The target is a protein designated Regulator, or possibly one domain of it.

Target sequence: MTDDAIESRLRSNPFFAGLEPEDLPRLASRATWRTVPANGIVFEHGDRAGSFFLLCEGAIVIEVPAISGPSLEVQRLGPGDVLGWSWLIPPYRWSFQARAEGETALIEFDGEAVREECERDPVFGYRVLKRFSSLMSERLEAARLKMMEEWNPPGFA

Starting binder sequence: MKFKSKSFESYEERRKRLKEILEQMLDKLEEFIEEQIKNNGGLDSDEIFDFVDDLVEEYSKKYDLDDEEEAIARIAFLKYIAALV

Computed backbone of the complex, before any changes:
């Protein structure tokens, strides 16, 4: 994948389009295309969070793996979704496992390199952190709503 | 001797009761997360999961939750926390 192809994808994505135009080439230069086969693991609980991702094709299940029996799915991500906060926030470790359900195409960003850029250029760093903080807030509000609307206790009413 | 059992509770009554309990617990979790960020500059998943375990235990005793209701609460909180991934 070329940096131009990746940059074009970022410009059309609502999350990345919220950054300044000069930020996108910097992020694209820190990113690579990654294909994950069906049931492939993107990251595991406790792994060092050195990356974040843009999901381009396929689906990712965020889950708690079981020693025996099926894993517990706690979230599902589709094309256009950004995956990964833990690269920005100490202790920089993943809290869940991420598994590709089918063949999945990701843009993987080098989070350590991006974090170093943020430290070197605090104006860029502020814009990145502000954008990710906004997304985090939006996701938590959405999760609160879904928690209250979609949960049905088991059993007969 | 035996008072109204949760097994006679309607689906809608049970859902409403659990929703109200989950909202109280979620307020506590959000407060804890804010303190984690303020004090540590980050979100340690082990500490968050431990806090949720303690929270469920506390509220289970407070509201006399049954095993199914505890499981629902734990899953709901895991899904809420997963929004931060």
């Amino acid at each position: 994948m070329t940096d131009d192809a990746i940059e074009s994808r970022l410009r059309s994505n609502p999350f990345f389009a919220g950054l300044e135009p000069e930020d996108l080439p910097r992020l694209a230069s820190r990113a690579t295309w990654r294909t994950v086969p069906a049931n492939g693991i993107v990251f595991e609980h406790g792994d060092r969070a050195g990356s974040f991702f843009l999901l381009c094709e396929g689906a990712i299940v965020i889950e708690v793996p079981a020693i025996s029996g099926p894993s517990l799915e706690v979230q599902r991500l589709g094309p256009g979704d950004v995956l990964g906060w833990s690269w920005l926030i100490p202790p920089y470790r993943w809290s869940f496992q991420a598994r590709a359900e089918g063949e999945t195409a990701l843009i993987e960003f080098d989070g350590e390199a991006v974090r170093e850029e943020c430290e070197r250029d605090p104006v860029f760093g502020y814009r990145v952190l502000k954008r990710f903080s906004s997304l985090m807030s939006e996701r938590l509000e959405a999760a609160r709503l879904k928690m209250m609307e979609e949960w049905n206790p088991p059993g007969f009413a | 001797m035996k008072f109204k059992s949760k097994s006679f509770e309607s689906y809608e009554e049970r859902r409403k009761r659990l929703k109200e309990i989950l909202e109280q617990m979620l307020d506590k979790l959000e407060e804890f997360i804010e303190e984690q960020i303020k004090n540590n500059g980050g979100l340690d998943s082990d500490e968050i999961f431990d806090f949720v375990d303690d929270l469920v235990e506390e509220y289970s005793k407070k509201y006399d939750l049954d095993d199914e209701e505890e499981a629902i609460a734990r899953i709901a909180f895991l899904k809420y926390i997963a929004a931060l991934v």

Every structure and outcome here was computed, and none rests on a binding measurement.

We began with G42->S + L84->P, both in binder loops. This variant ranked better than the start and became the running best. G42 had only grazed the target's I89 and P90, whereas serine rested against P90. P84 kept leucine's contacts with target M136 and L140, adding W85 and a backbone hydrogen bond to R139. Proline may have stiffened the binder's tail in a useful shape, though either substitution could explain the gain.

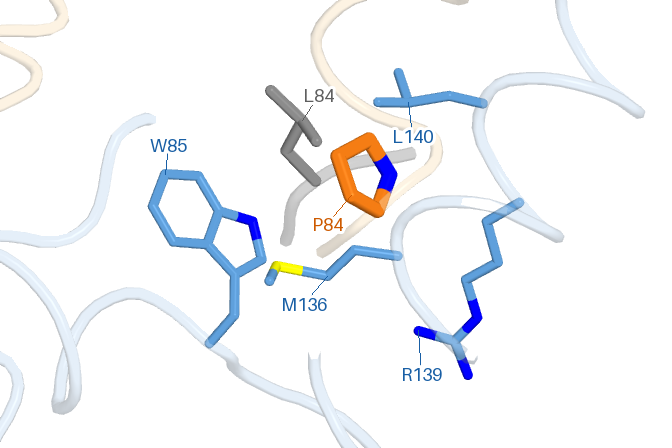
L84->P with the old side chain gray, the new one orange, and target residues W85, M136, R139 and L140 blue. These views use one predicted model apiece and draw its polar contacts as dashes; some don't hold up in repeat predictions, and the text doesn't count them.

With L78->G, in the binder's fourth helix, computed binding went down sharply, and the complex could not be modelled reliably. Leucine had merely brushed target L72, V74 and F96, so lost contacts explain little. Glycine probably weakened the helix or left a hole in the binder's own packing.

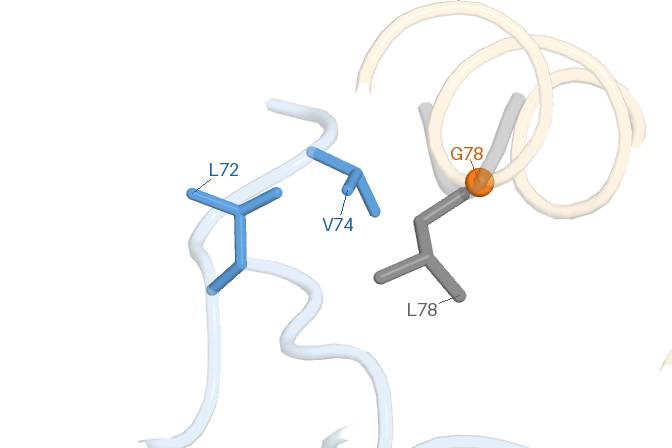
L78->G beside target L72 and V74.

Next came E68->M + V85->E, which ranked far worse and had no dependable placement on the target. E68, in helix 4, had made only glancing contact with target P153 and F156. The terminal V85 had leaned on target F96, with backbone hydrogen bonds to G84 and R139. Burying a charge beside that aromatic ring could be costly, but the substitutions were not tested separately.

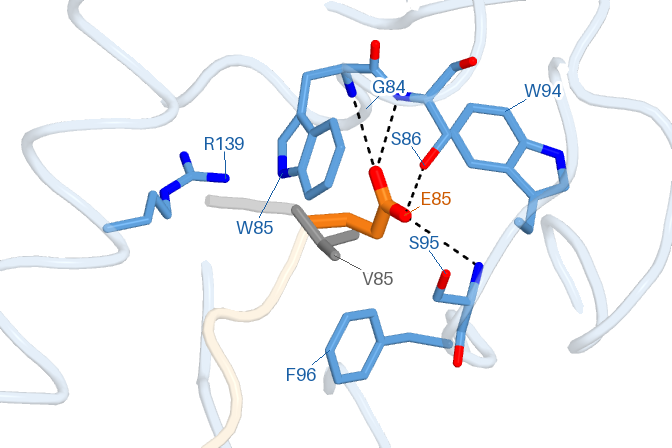
V85->E among target G84, W85, F96 and R139.

R15->Y + S42->A + A83->W also ranked far worse, leaving the binder's position uncertain. R15, in helix 2, had been marginal to the interface, and S42 had met target P90. A83, at the end of helix 4, had sat against target R139 while its backbone bonded to Q75. Tryptophan may have been too large there, although it was only one of three changes.

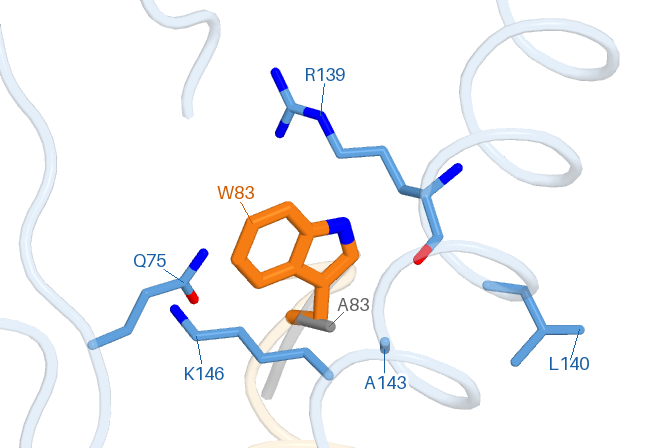
A83->W with target Q75, R139, L140 and A143.

A82->Y sent computed binding steeply down, and no convincing complex emerged. This helix 4 alanine had nestled against target V74 and F96. The likely reading is that a methyl group fitted that hydrophobic spot and a tyrosine ring had no room.

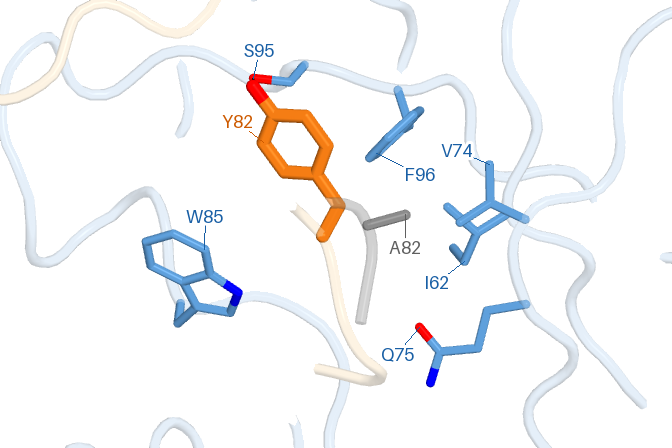
A82->Y near target I62, V74 and F96.

For S45->G, in the binder's third helix, computed binding went up, making it the running best. Serine had lain against target S95, which glycine hardly reached. The contacts do not explain the gain; perhaps glycine let the neighboring loop settle more comfortably.

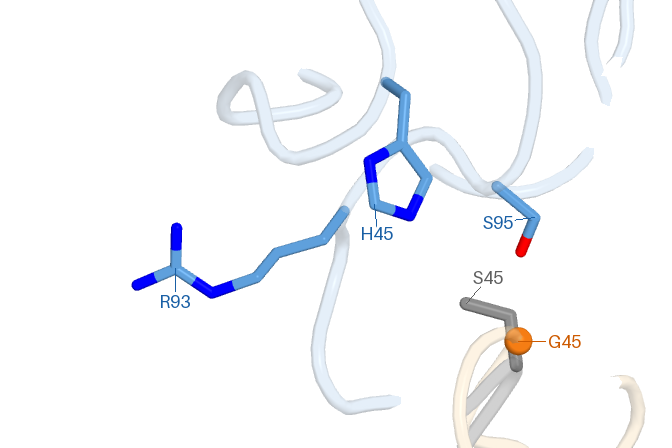
S45->G with target H45, R93 and S95.

Y11->P + R15->K + E23->D, all in helix 2, ranked better and was carried forward. P11 gave up tyrosine's hydrogen bonds to target W151 and N152, but kept P153 and reached G155. Where arginine had engaged W151, K15 lay along target M148, E149, W151 and P153, bonding to the backbone of that stretch.

Binder position 23 traded contact with target M148 for a salt bridge and a backbone hydrogen bond to R144. Meanwhile, binder L18 and L22 met M148, and L26 met M147. The helix seemed to have reseated itself, with no one substitution clearly responsible.

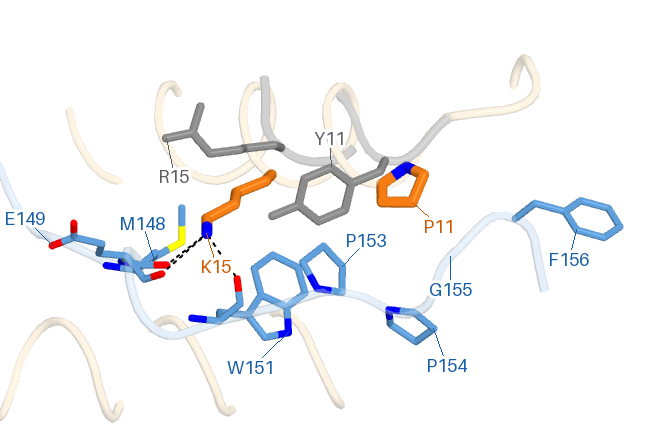
R15->K and Y11->P along target M148, E149, W151, P153 and G155.

A76->Y, in helix 4, ranked far worse, and its binding mode was unresolved. Alanine had sat directly against target M147, so a large ring probably held the two surfaces apart.

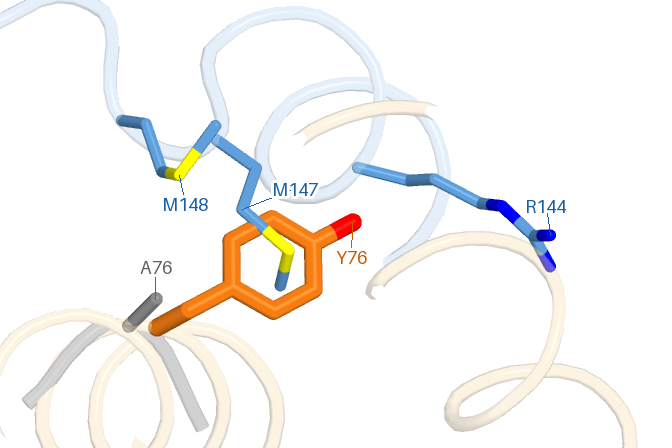
A76->Y laid onto the earlier design's pose, with target R144, M147 and M148.

After A71->E, computed binding stayed about level, and the running best kept its alanine. Neither residue at this helix 4 position made lasting contact with the target, which presumably left the new charge little to affect.

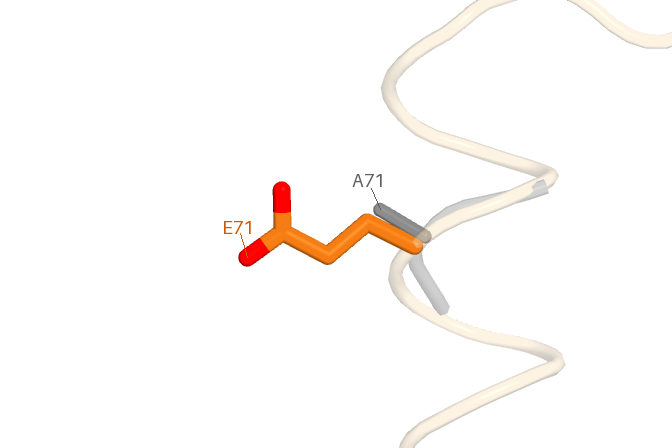
A71->E, with no target residue close enough to be drawn.

K19->A + L26->M + D27->E, in helix 2, brought computed binding down a long way. A19 scarcely reached target M148, which lysine had lain against. M26 kept leucine's contact with target M147 but lost R144, and E27 failed to keep aspartate's salt bridge to R144. Binder K15 also let go of M148. The helix apparently loosened at several points, and preserving the negative charge did not preserve the ion pair.

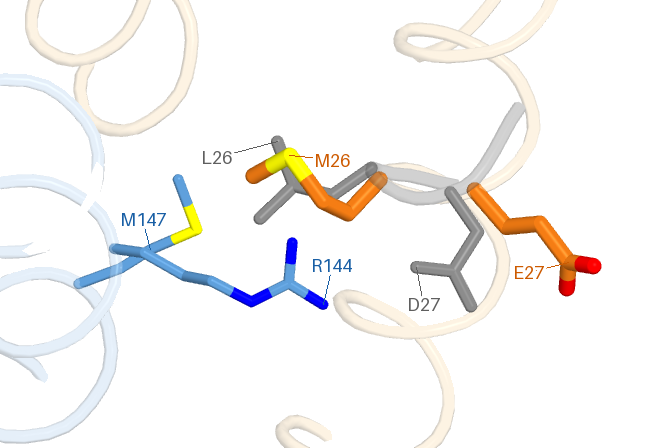
L26->M and D27->E facing target R144 and M147.

The variant E30->P + L43->M + D46->E ranked far worse. Proline removed a salt bridge to target R144 and may have distorted helix 2. In the binder's loop, L43 had contacted target W85 and I89 and bonded backbone to backbone with P90, while methionine only skimmed P90 and P91. In helix 3, E46 still touched target H45, but without aspartate's hydrogen bond. Binder D44 also lost its salt bridge to target R93. Any of these losses could have contributed.

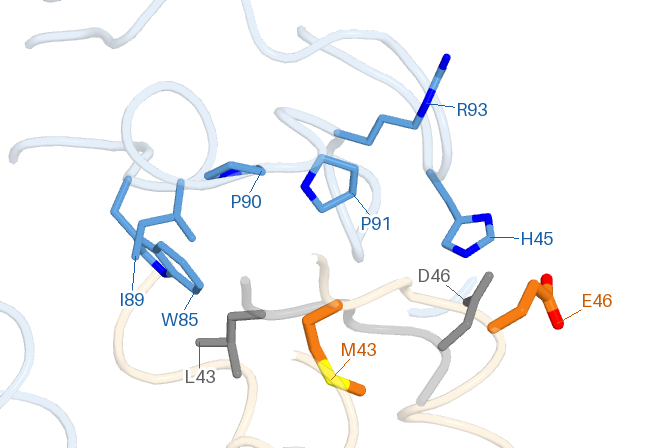
L43->M and D46->E with target H45, W85, I89, P90 and P91.

E57->G left the ranking essentially unchanged and was not kept. This helix 3 position had no persistent target contact before or after, which may be why even glycine was tolerated.

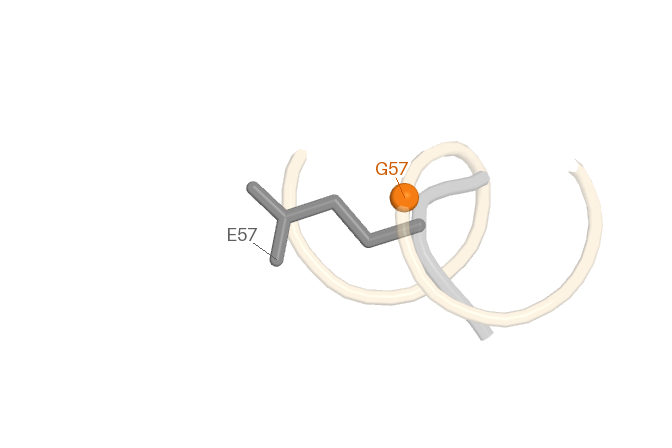
E57->G, with no target residue within drawing range.

With E68->R + I72->V, both in helix 4, computed binding went down heavily and no trustworthy arrangement was found. In the running best, E68 touched and hydrogen bonded to target W151, while I72 lay against M148 and W151. Reversing the charge, trimming the hydrophobic side chain, or both may have undermined the hold on that tryptophan.

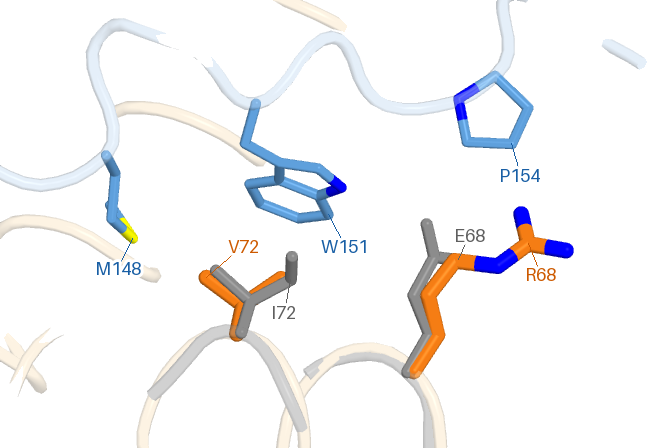
E68->R and I72->V laid onto the earlier design's pose, with target M148, W151 and P154.

A76->E ranked far worse, again without a credible complex. Glutamate, like tyrosine, had replaced the methyl group that met target M147. Since an aromatic and an acidic residue both fared badly, limited space was the simplest shared explanation.

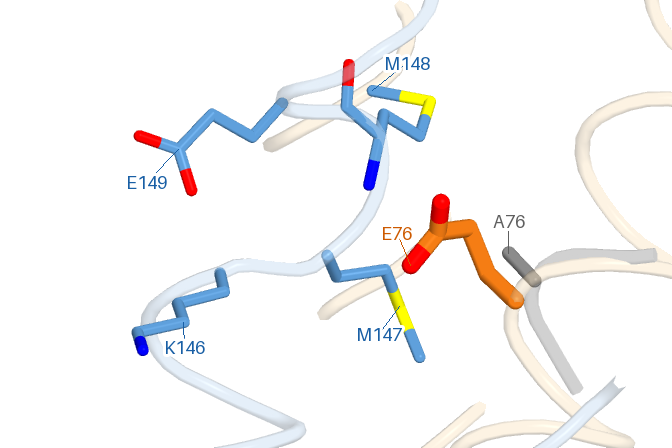
A76->E laid onto the earlier design's pose, beside target K146, M147, M148 and E149.

F49->M, in helix 3, ranked about the same, so phenylalanine stayed. Both side chains contacted target S95 and F96. Binder G45 gained a backbone hydrogen bond to S95, while binder I37 lost touch with target I89. Hydrophobic bulk seemed sufficient here, with or without a ring.

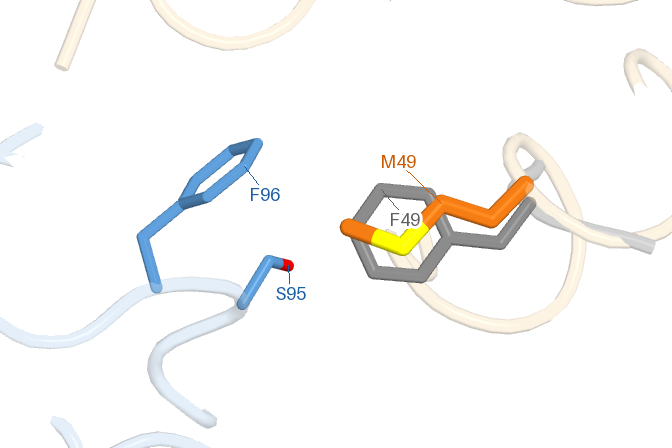
F49->M against target S95 and F96.

With A73->L + F77->L + L78->I, all in helix 4, computed binding went up, and this became the running best. Positions 73 and 77 had no sustained target contact in either form. I78 settled against target V74, which leucine had only brushed. Binder R14, K15 and L18 all gained contact with target F156, although some other helix 2 contacts disappeared. Repacking within the binder may have shifted that helix, but the credit belongs to the set.

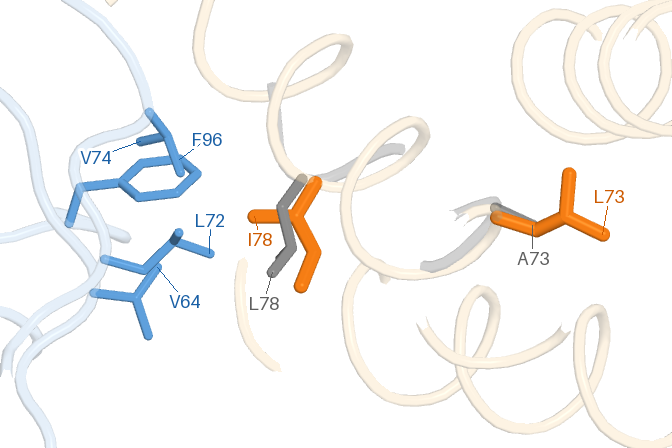
L78->I and A73->L with target V64, L72, V74 and F96.

Y80->D + V85->F ranked far worse, and the binder could not be placed with confidence. Y80, in helix 4, had spanned target L140, R144 and M147, a largely nonpolar surface that a short, charged aspartate would cover poorly. V85 had fitted against target I62 and F96, where phenylalanine may have been too bulky. Either could account for the drop.

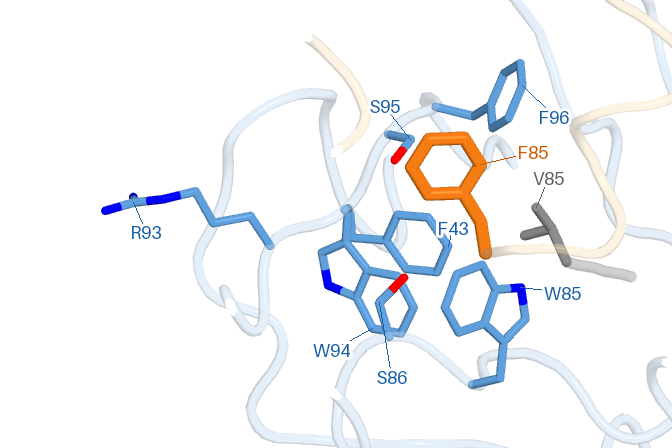
V85->F laid onto the earlier design's pose, with target F43, W85, S95 and F96.

The best design overall thus combined G42->S + L84->P, S45->G, Y11->P + R15->K + E23->D, and A73->L + F77->L + L78->I. It ranked far better than the start, and its interface was predicted with confidence.

Final binder sequence: MKFKSKSFESPEERKKRLKEILDQMLDKLEEFIEEQIKNNGSLDGDEIFDFVDDLVEEYSKKYDLDDEEEAILRIALIKYIAAPV

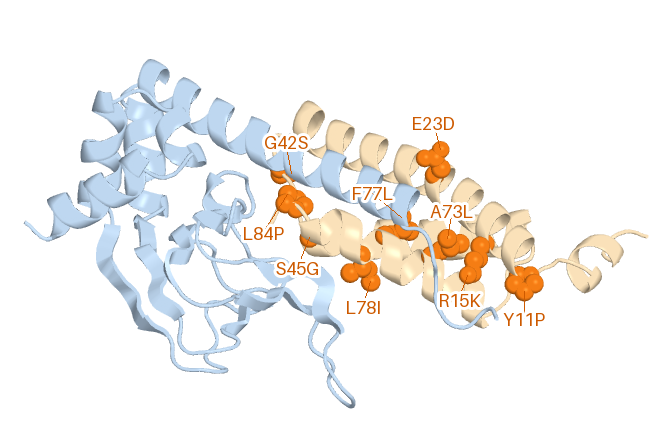
The whole final complex, with the target pale blue, the binder pale orange, and side chains that differ from the start as orange spheres.

So what did this target want? The predictions favored a closely fitted, hydrophobic helix 4 and tail. That meant alanine at binder 76, facing target M147 and W151, and at 82, facing V74 and F96, with an aliphatic side chain at 78. The best design also held I72 against target W151, Y80 across L140, R144 and M147, a small A83 by R139, P84 on M136 and L140, and V85 against I62 and F96, although these positions were only changed in groups.

On helix 2, the predictions favored acidic D23, D27 and E30 around target R144, with L18, K19 and L22 covering the stretch from M147 to F156. Binder S42 and L43 held the target's P90 loop, glycine was preferred at 45, and phenylalanine or methionine served at 49.

The clearest things to avoid were larger side chains at binder 76 and 82 and glycine at 78. More tentatively, the predictions argued against charge or extra bulk at 85, and against giving up the salt bridges to target R144.